# A Minibinder Against a MurNAc-LAA Domain-Containing Protein

The target is a MurNAc-LAA domain-containing protein from the Terrabacteria group.

Target sequence: MPTIYLSPSTQEWNQYVTGSGSEEYNMNLLADALVPYLLSNGIQYKRNRPDMTAGSSVREANAGTYDFYLALHSNGAPEGHYGEERGIIAFYYPGSSKGQRAAELIAEELRKIYPLPNKVTTRETTTLGEVSQSKAPAVLVEIGYHDNYADATWLEGHWDDIAQQLARALTRFFGLPFIYPMTPVGGTVRVSYGTLNLRSYPSPKGNIVANMPNGASVTIYGEWQGWYVVHYGDYVGYAAAAYIDT

Starting minibinder sequence: GVERVKRAYEREKARLTAQILALLAQLRNRDQLSPAERRRLHRQLMAVYGRFQRLKEAYLAWLDRHR

The two are predicted to dock like this:
Amino acid sequence: MPTIYLSPSTQEWNQYVTGSGSEEYNMNLLADALVPYLLSNGIQYKRNRPDMTAGSSVREANAGTYDFYLALHSNGAPEGHYGEERGIIAFYYPGSSKGQRAAELIAEELRKIYPLPNKVTTRETTTLGEVSQSKAPAVLVEIGYHDNYADATWLEGHWDDIAQQLARALTRFFGLPFIYPMTPVGGTVRVSYGTLNLRSYPSPKGNIVANMPNGASVTIYGEWQGWYVVHYGDYVGYAAAAYIDT
Amino acid sequence: GVERVKRAYEREKARLTAQILALLAQLRNRDQLSPAERRRLHRQLMAVYGRFQRLKEAYLAWLDRHR
């Protein structure tokens, strides 16, 4: 199962023109909205903390192993253009095929909900540290302009919608089916012989990542076409729902 | 000690936040400002952003050295 580094902005100084709070505050609301989607889709994550910087977030991610680095930001207009800009930009590193593909999927999904779809773009960067210094494939998304009233107002009304589209982009990037969040429930493995396989993909051909004995306790985070997304100890994967009692 | 440095950091962060909010209050009526006034206020805002960023980075580096 994929594991991502999730890095909502730590920029406390950037205040939304609406007065709702800082970029850090608002991007953490977005990250909070995204977490249930990550859990239900079997995407593991490590999240930065408010007492970090962009630099220390990248260093923490680089000290581990992640399949993807996602930075969540909102934008400010360039000098001379305060309040005049709108749009979404997904930044990736030049020559990163995985970074470019992730950015294109994110832009595609966000274009479906953003009021100005022609202003949802991708762009290369060599200067945004969370992209340029990341060991993992990375995207930094600038989601609307917090100094523009229309963008800030739209963002504040749509955190769950934005989170859904980000999750859809991530599942497409990792080749996984999309699953809406569910309230997690406990389950018990019931097999008459052997063990129940925990797999990295919801198919009998999916790679086996763990074996679960009869009577094992699991937590179910999602369901897709007869498969559960389950946590079994430190393992996350897919298991055939027919062999799990709820 | 660590508590004194933390209180100094929180005071300076509060001071810079107040400056940012004051500048944003002036920019809230940007259509009533000349283009030169808007550019000046925006430059001042960006400078305060830079000071806040440097303050936070310095404090967190200090904490890392003294934990």

All structures and binding effects described here are computed predictions, and none has been measured.

## The far end of helix 2

With K56N installed, the binder is predicted to be far inferior to the starting design. Binder K56, on helix 2, forms salt bridges with target E12 and E24, lies against E12, and hydrogen bonds to the target backbone at T10, P50 and M52. The mutant yields no reliable model of the complex. Asparagine is short and neutral, so it probably can neither reach these backbone groups nor offset the nearby acids. The starting sequence remains the working design.

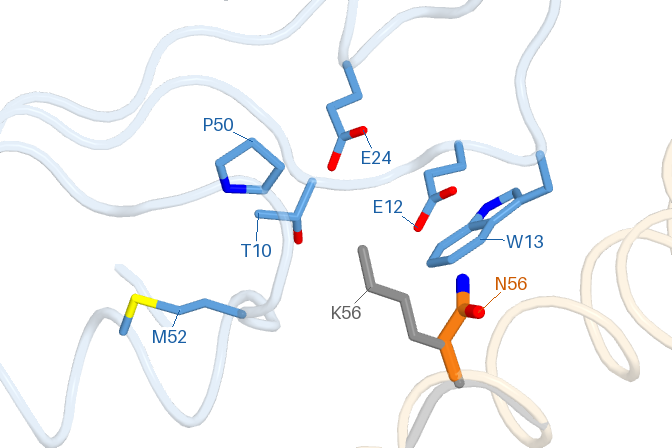
K56N laid onto the earlier design's pose, with the old side chain in gray, the new one in orange, and target T10, E12, W13, E24, P50 and M52 in blue. Throughout, dashed lines are the polar contacts of just the one model drawn; the text follows the consensus of the predictions, so the two can differ.

The L60I mutant is set against the working design, and its predicted binding is about the same. One helical turn beyond K56, binder L60 rests on target D51 and M52, whereas isoleucine touches only D51. The contact with M52 appears to be dispensable, and the substitution is not kept.

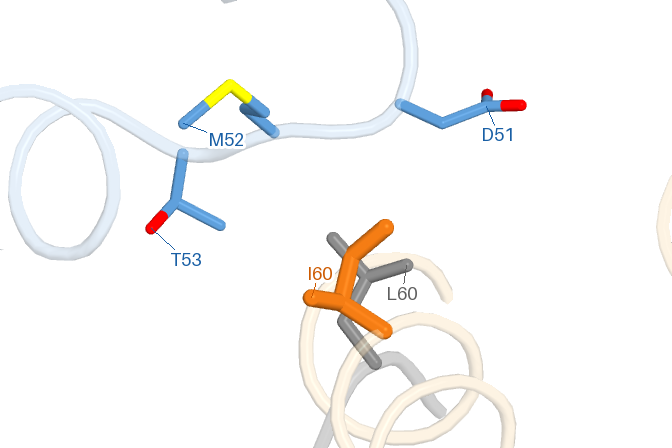
L60I beside target D51, M52 and T53.

## Around target Y82

R38V signals a large gain in predicted affinity. Binder R38, early in helix 2, has no lasting partner on the target, while valine settles against target Y82. Other contacts shift too: binder I20 gains target Q15 and binder R30 leans on target Y82 and G83, while binder L24 leaves Y82 and binder H42 leaves target E79. A compact nonpolar group plausibly suits the tyrosine ring better than a long, charged one, though the wider adjustment may also contribute. R38V enters the working design.

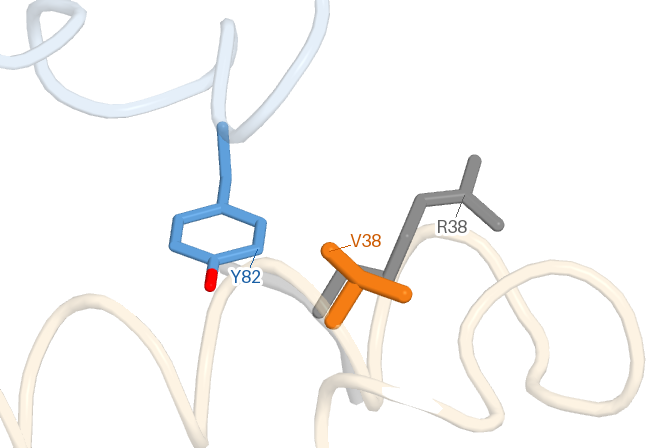
R38V beside target Y82.

Carrying R30D, the binder is expected to bind less well than the working design. R30, in the loop between the binder's helices, lies along target Y82 and G83 and hydrogen bonds to the G83 backbone. Aspartate holds no stable contact. It also brings negative charge toward target E84, the salt-bridge partner of R30 in the starting design, so repulsion is a reasonable explanation. R30 stays.

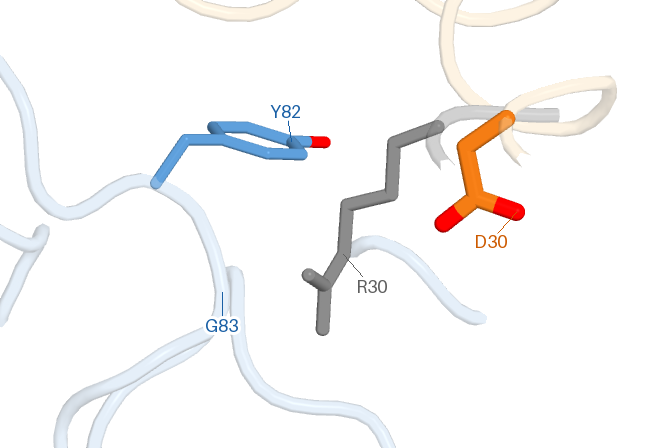
R30D with target Y82 and G83.

## Helix 1 along target Q15 and V17

When the L24V mutant is compared with the working design, its modelled binding is superior. Leucine at this helix 1 position touches target Q15, and valine touches target V17 instead. Binder L21 now meets Q15, and binder R28 both rests on V17 and hydrogen bonds to its backbone. The smaller side chain seems to let the helix sit more snugly against this target loop, engaging the turns on either side. L24V is carried forward.

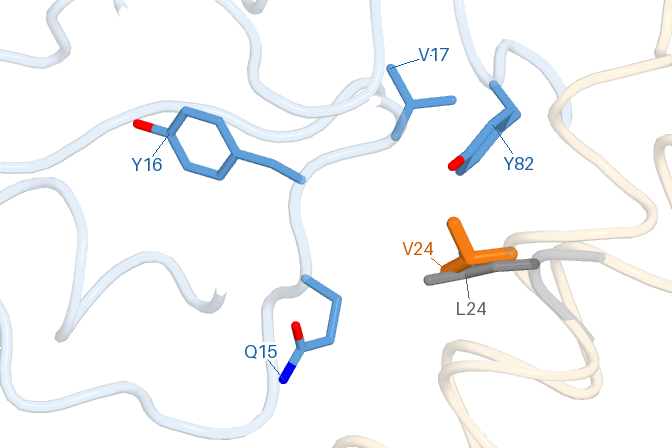
L24V among target Q15, Y16, V17 and Y82.

## Helix 2 across target G80 and W13

R39F is flagged for a large loss of predicted affinity. In the working design, binder R39 lies against target G80, next to the acidic E79. With phenylalanine, the binder cannot be placed on the target with confidence, so there are no new contacts to compare. A bulky, wholly nonpolar ring may be a poor match for this polar loop, but the modest contact made by arginine does not explain so large an effect. R39 is retained.

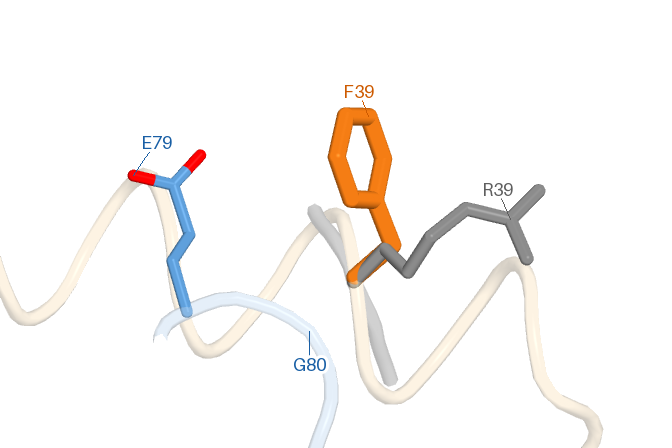
R39F laid onto the earlier design's pose, near target E79 and G80.

With Y49Q in place, the design is predicted to be a superior binder. Binder Y49, midway along helix 2, presses against target W13 and N14. Glutamine gives up N14 but stays on W13 and adds a hydrogen bond to its backbone, and binder K56 now touches W13 as well. The flexible amide probably reaches a backbone group that the rigid phenol cannot. Y49Q joins R38V and L24V in the working design.

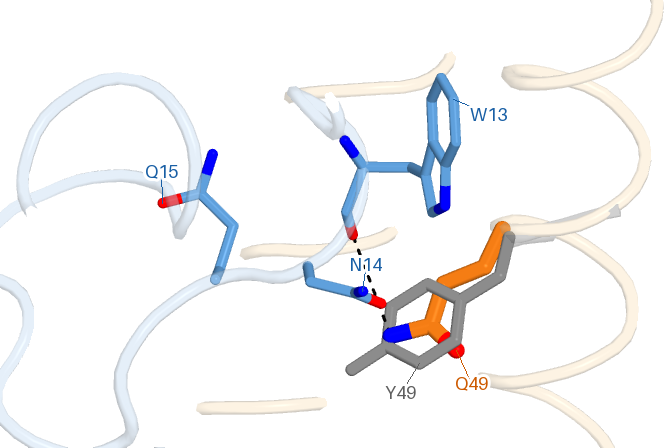
Y49Q with target W13, N14 and Q15.

## The end of helix 1

Set against the working design, the R28K mutant shows much the same computed binding. Binder R28 contacts target V17 and hydrogen bonds to its backbone. Lysine loses that bond, remains on V17 and reaches target Y149. Either the exchange is even or the hydrogen bond contributes little. The working design keeps R28.

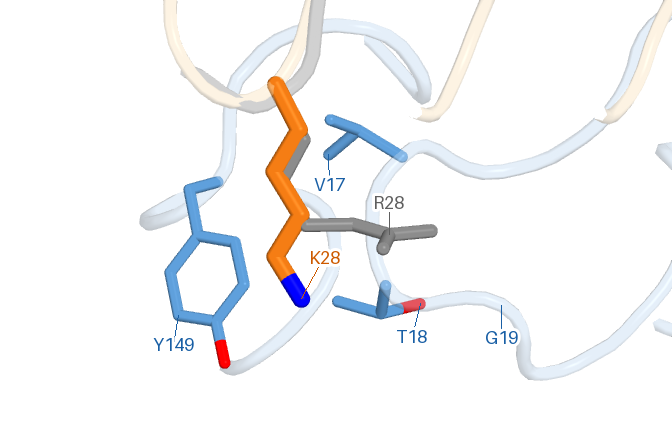
R28K near target V17, T18, G19 and Y149.

For L27M, the forecast is little change in affinity. Leucine and methionine at this binder position both lie against target Y82, although in the mutant binder H42 loses its hydrogen bond to the Y82 backbone. The ring seems content with either nonpolar side chain of this size. L27 stays.

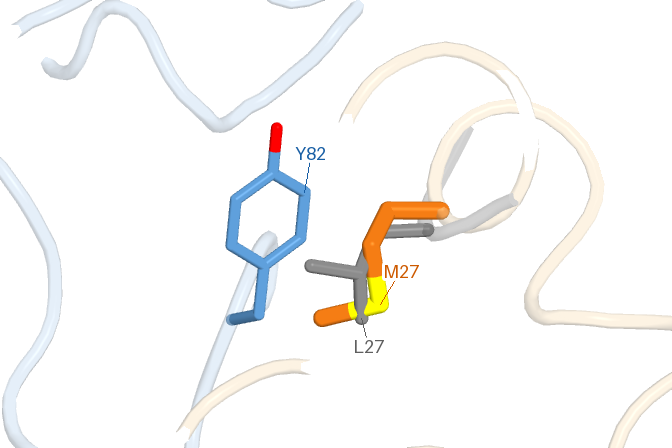
L27M beside target Y82.

## Helix 2 beside target E12

With F52L installed, the binder is expected to be equivalent to the working design. Binder F52 spans target E12 and W13. Leucine reaches only W13, and binder K56 loses its own contact with that tryptophan. Nonpolar cover for W13 thus appears sufficient here, with no need for an aromatic ring. The substitution is not adopted.

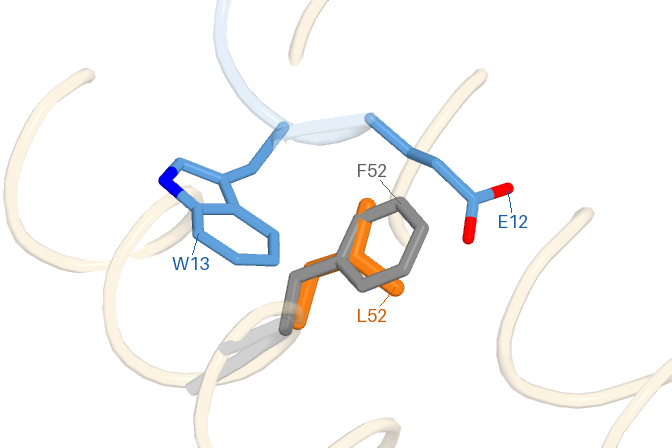
F52L with target E12 and W13.

## The binder's loop and the start of helix 2

The L33I mutant is weighed against the working design, and the two are indistinguishable in predicted binding. Neither leucine nor isoleucine at this position in the binder's loop makes a persistent contact with the target. An exchange of isomers away from the contact surface has little to act on, and L33 remains.

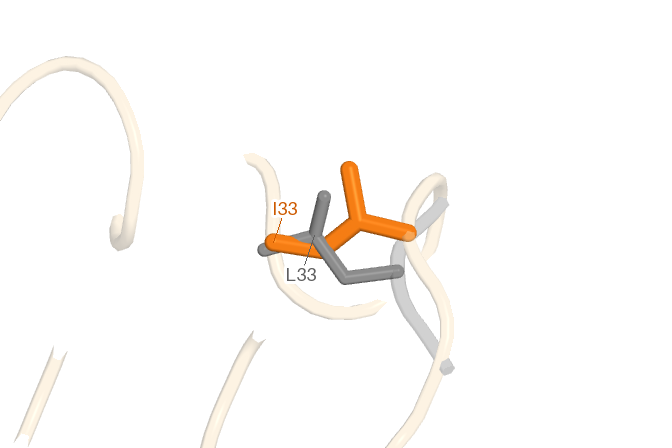
L33I, with no target residue close enough to be drawn.

R30A registers as roughly neutral for predicted affinity. In the working design, binder R30 rests on target Y82 and G83 and hydrogen bonds to the backbone of both. Alanine gives all of this up at no evident cost. That sharpens the reading of R30D: although it was made in an earlier working design, its penalty more likely comes from the aspartate itself, perhaps its charge, than from the missing arginine. R30 is kept.

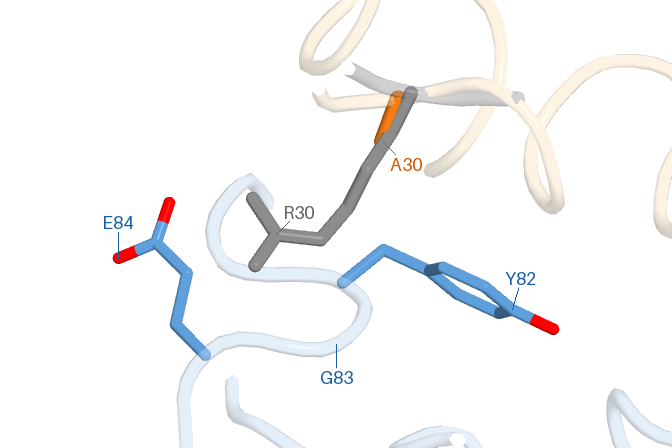
R30A near target Y82, G83 and E84.

Bearing V38L, the binder is predicted to bind about as well as before. Binder V38 by now only grazes target G80 and Y82. The longer leucine makes firmer contact with G80, while binder R39 loses its hold there, so one contact in effect replaces another. The benefit of R38V may therefore owe as much to removing arginine as to the exact fit of valine. V38 stays.

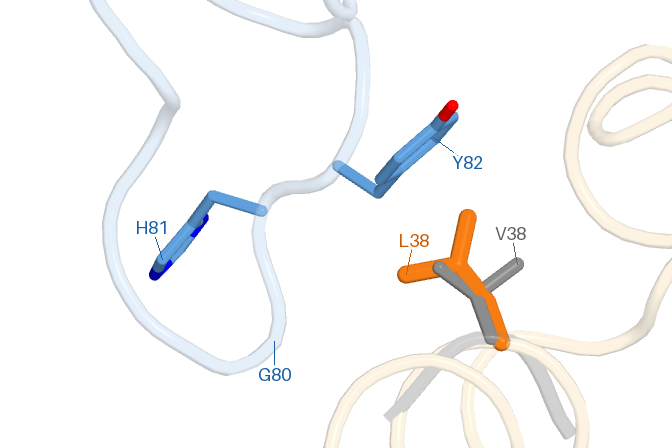
V38L with target G80, H81 and Y82.

## The edge at target D51

The L60Y mutant, compared with the working design, has similar modelled binding. Tyrosine keeps the contact that binder L60 makes with target D51 but trades target M52 for T53. Elsewhere, binder Q49 gains a hydrogen bond to target N14. This edge of the interface seems to have room for a ring without rewarding it, and the substitution is set aside.

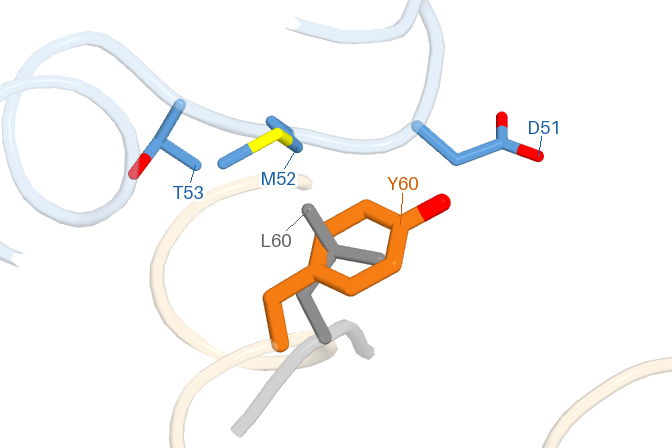
L60Y beside target D51, M52 and T53.

The prediction for L60K is no appreciable shift in affinity. Lysine leaves target D51 and M52 for target T53 and S56, while binder K56 picks up D51. The new positive charge forms no salt bridge with that aspartate. Since branched, aromatic and basic side chains all fare alike, binder position 60 probably contributes little specific recognition. L60 is retained.

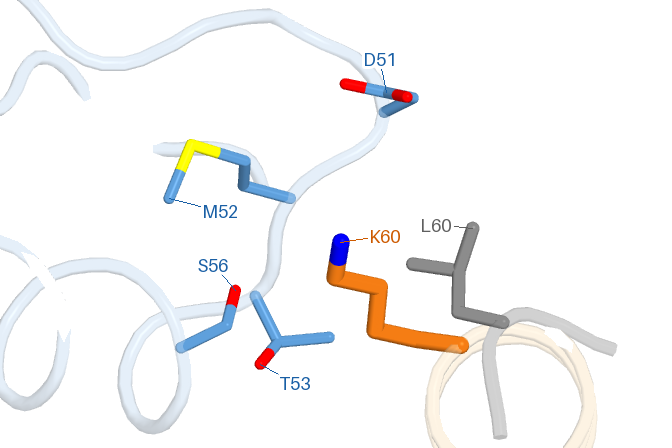
L60K among target D51, M52, T53 and S56.

## The target loop at E79 and G80

With R39H installed, the design is computed to be an equivalent binder. Histidine preserves the contact of binder R39 with target G80 and adds a hydrogen bond to target E79. A ring is therefore tolerated here, which suggests that the trouble with phenylalanine lies in its lack of polar groups or its somewhat greater bulk. The working design keeps R39.

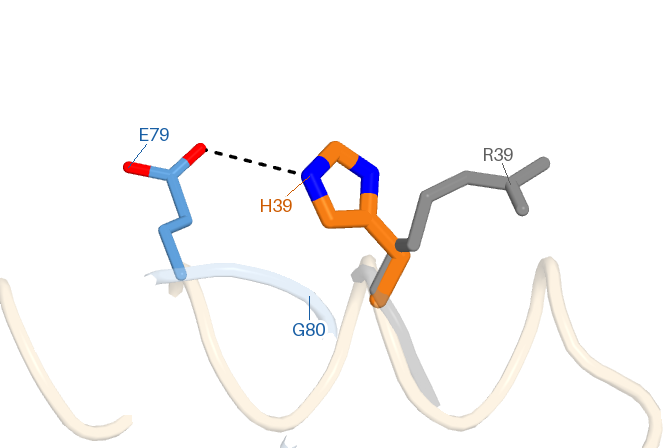
R39H with target E79 and G80.

## What the target wants from a binder

The best design of the series carries L24V, R38V and Y49Q. It is predicted to bind far better than the starting design, and its interface is modelled with confidence.

Final sequence: GVERVKRAYEREKARLTAQILALVAQLRNRDQLSPAEVRRLHRQLMAVQGRFQRLKEAYLAWLDRHR

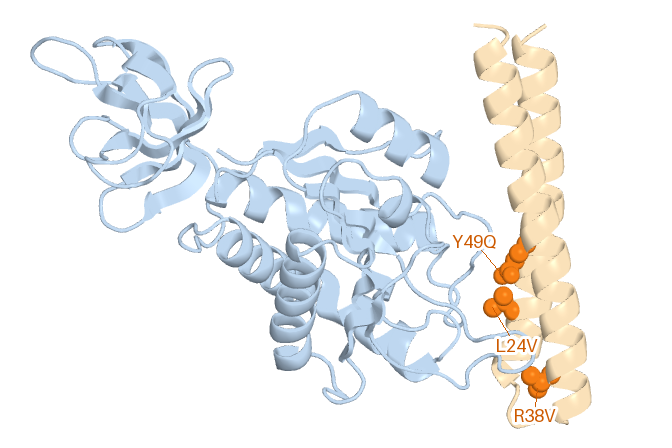
The whole final complex, with the target in pale blue, the binder in pale orange and the side chains that differ from the start as orange spheres.

The site is built from target loops that offer aromatic rings at W13 and Y82, acids at E12 and E79, and accessible backbone. The predictions favor lysine at binder position 56, where it pairs with target E12 and bonds to the backbone of T10 and P50. At binder position 39 they favor a polar hydrogen-bond donor, either arginine or histidine, beside target E79 and G80.

Elsewhere they favor moderate size. Valine suits binder position 24, apparently by letting L21 and R28 engage target Q15 and V17. Valine or leucine suits position 38, and glutamine at 49 reaches the backbone of target W13. Nonpolar cover for the target's rings can vary, with leucine or methionine at binder position 27 against Y82 and phenylalanine or leucine at 52 against W13. Binder K13 and R43 form salt bridges with target E12 and E79, respectively, and binder I20, H42, L45, M46 and Q53 fill out the modelled interface, though no mutant tests their importance.

Binder position 60 accepts varied chemistry, and lysine at 28, alanine at 30 and isoleucine at 33 make little predicted difference. The choices that the predictions disfavor most are asparagine at 56, phenylalanine at 39 and arginine at 38, followed by aspartate at 30 and the bulkier leucine at 24 and tyrosine at 49.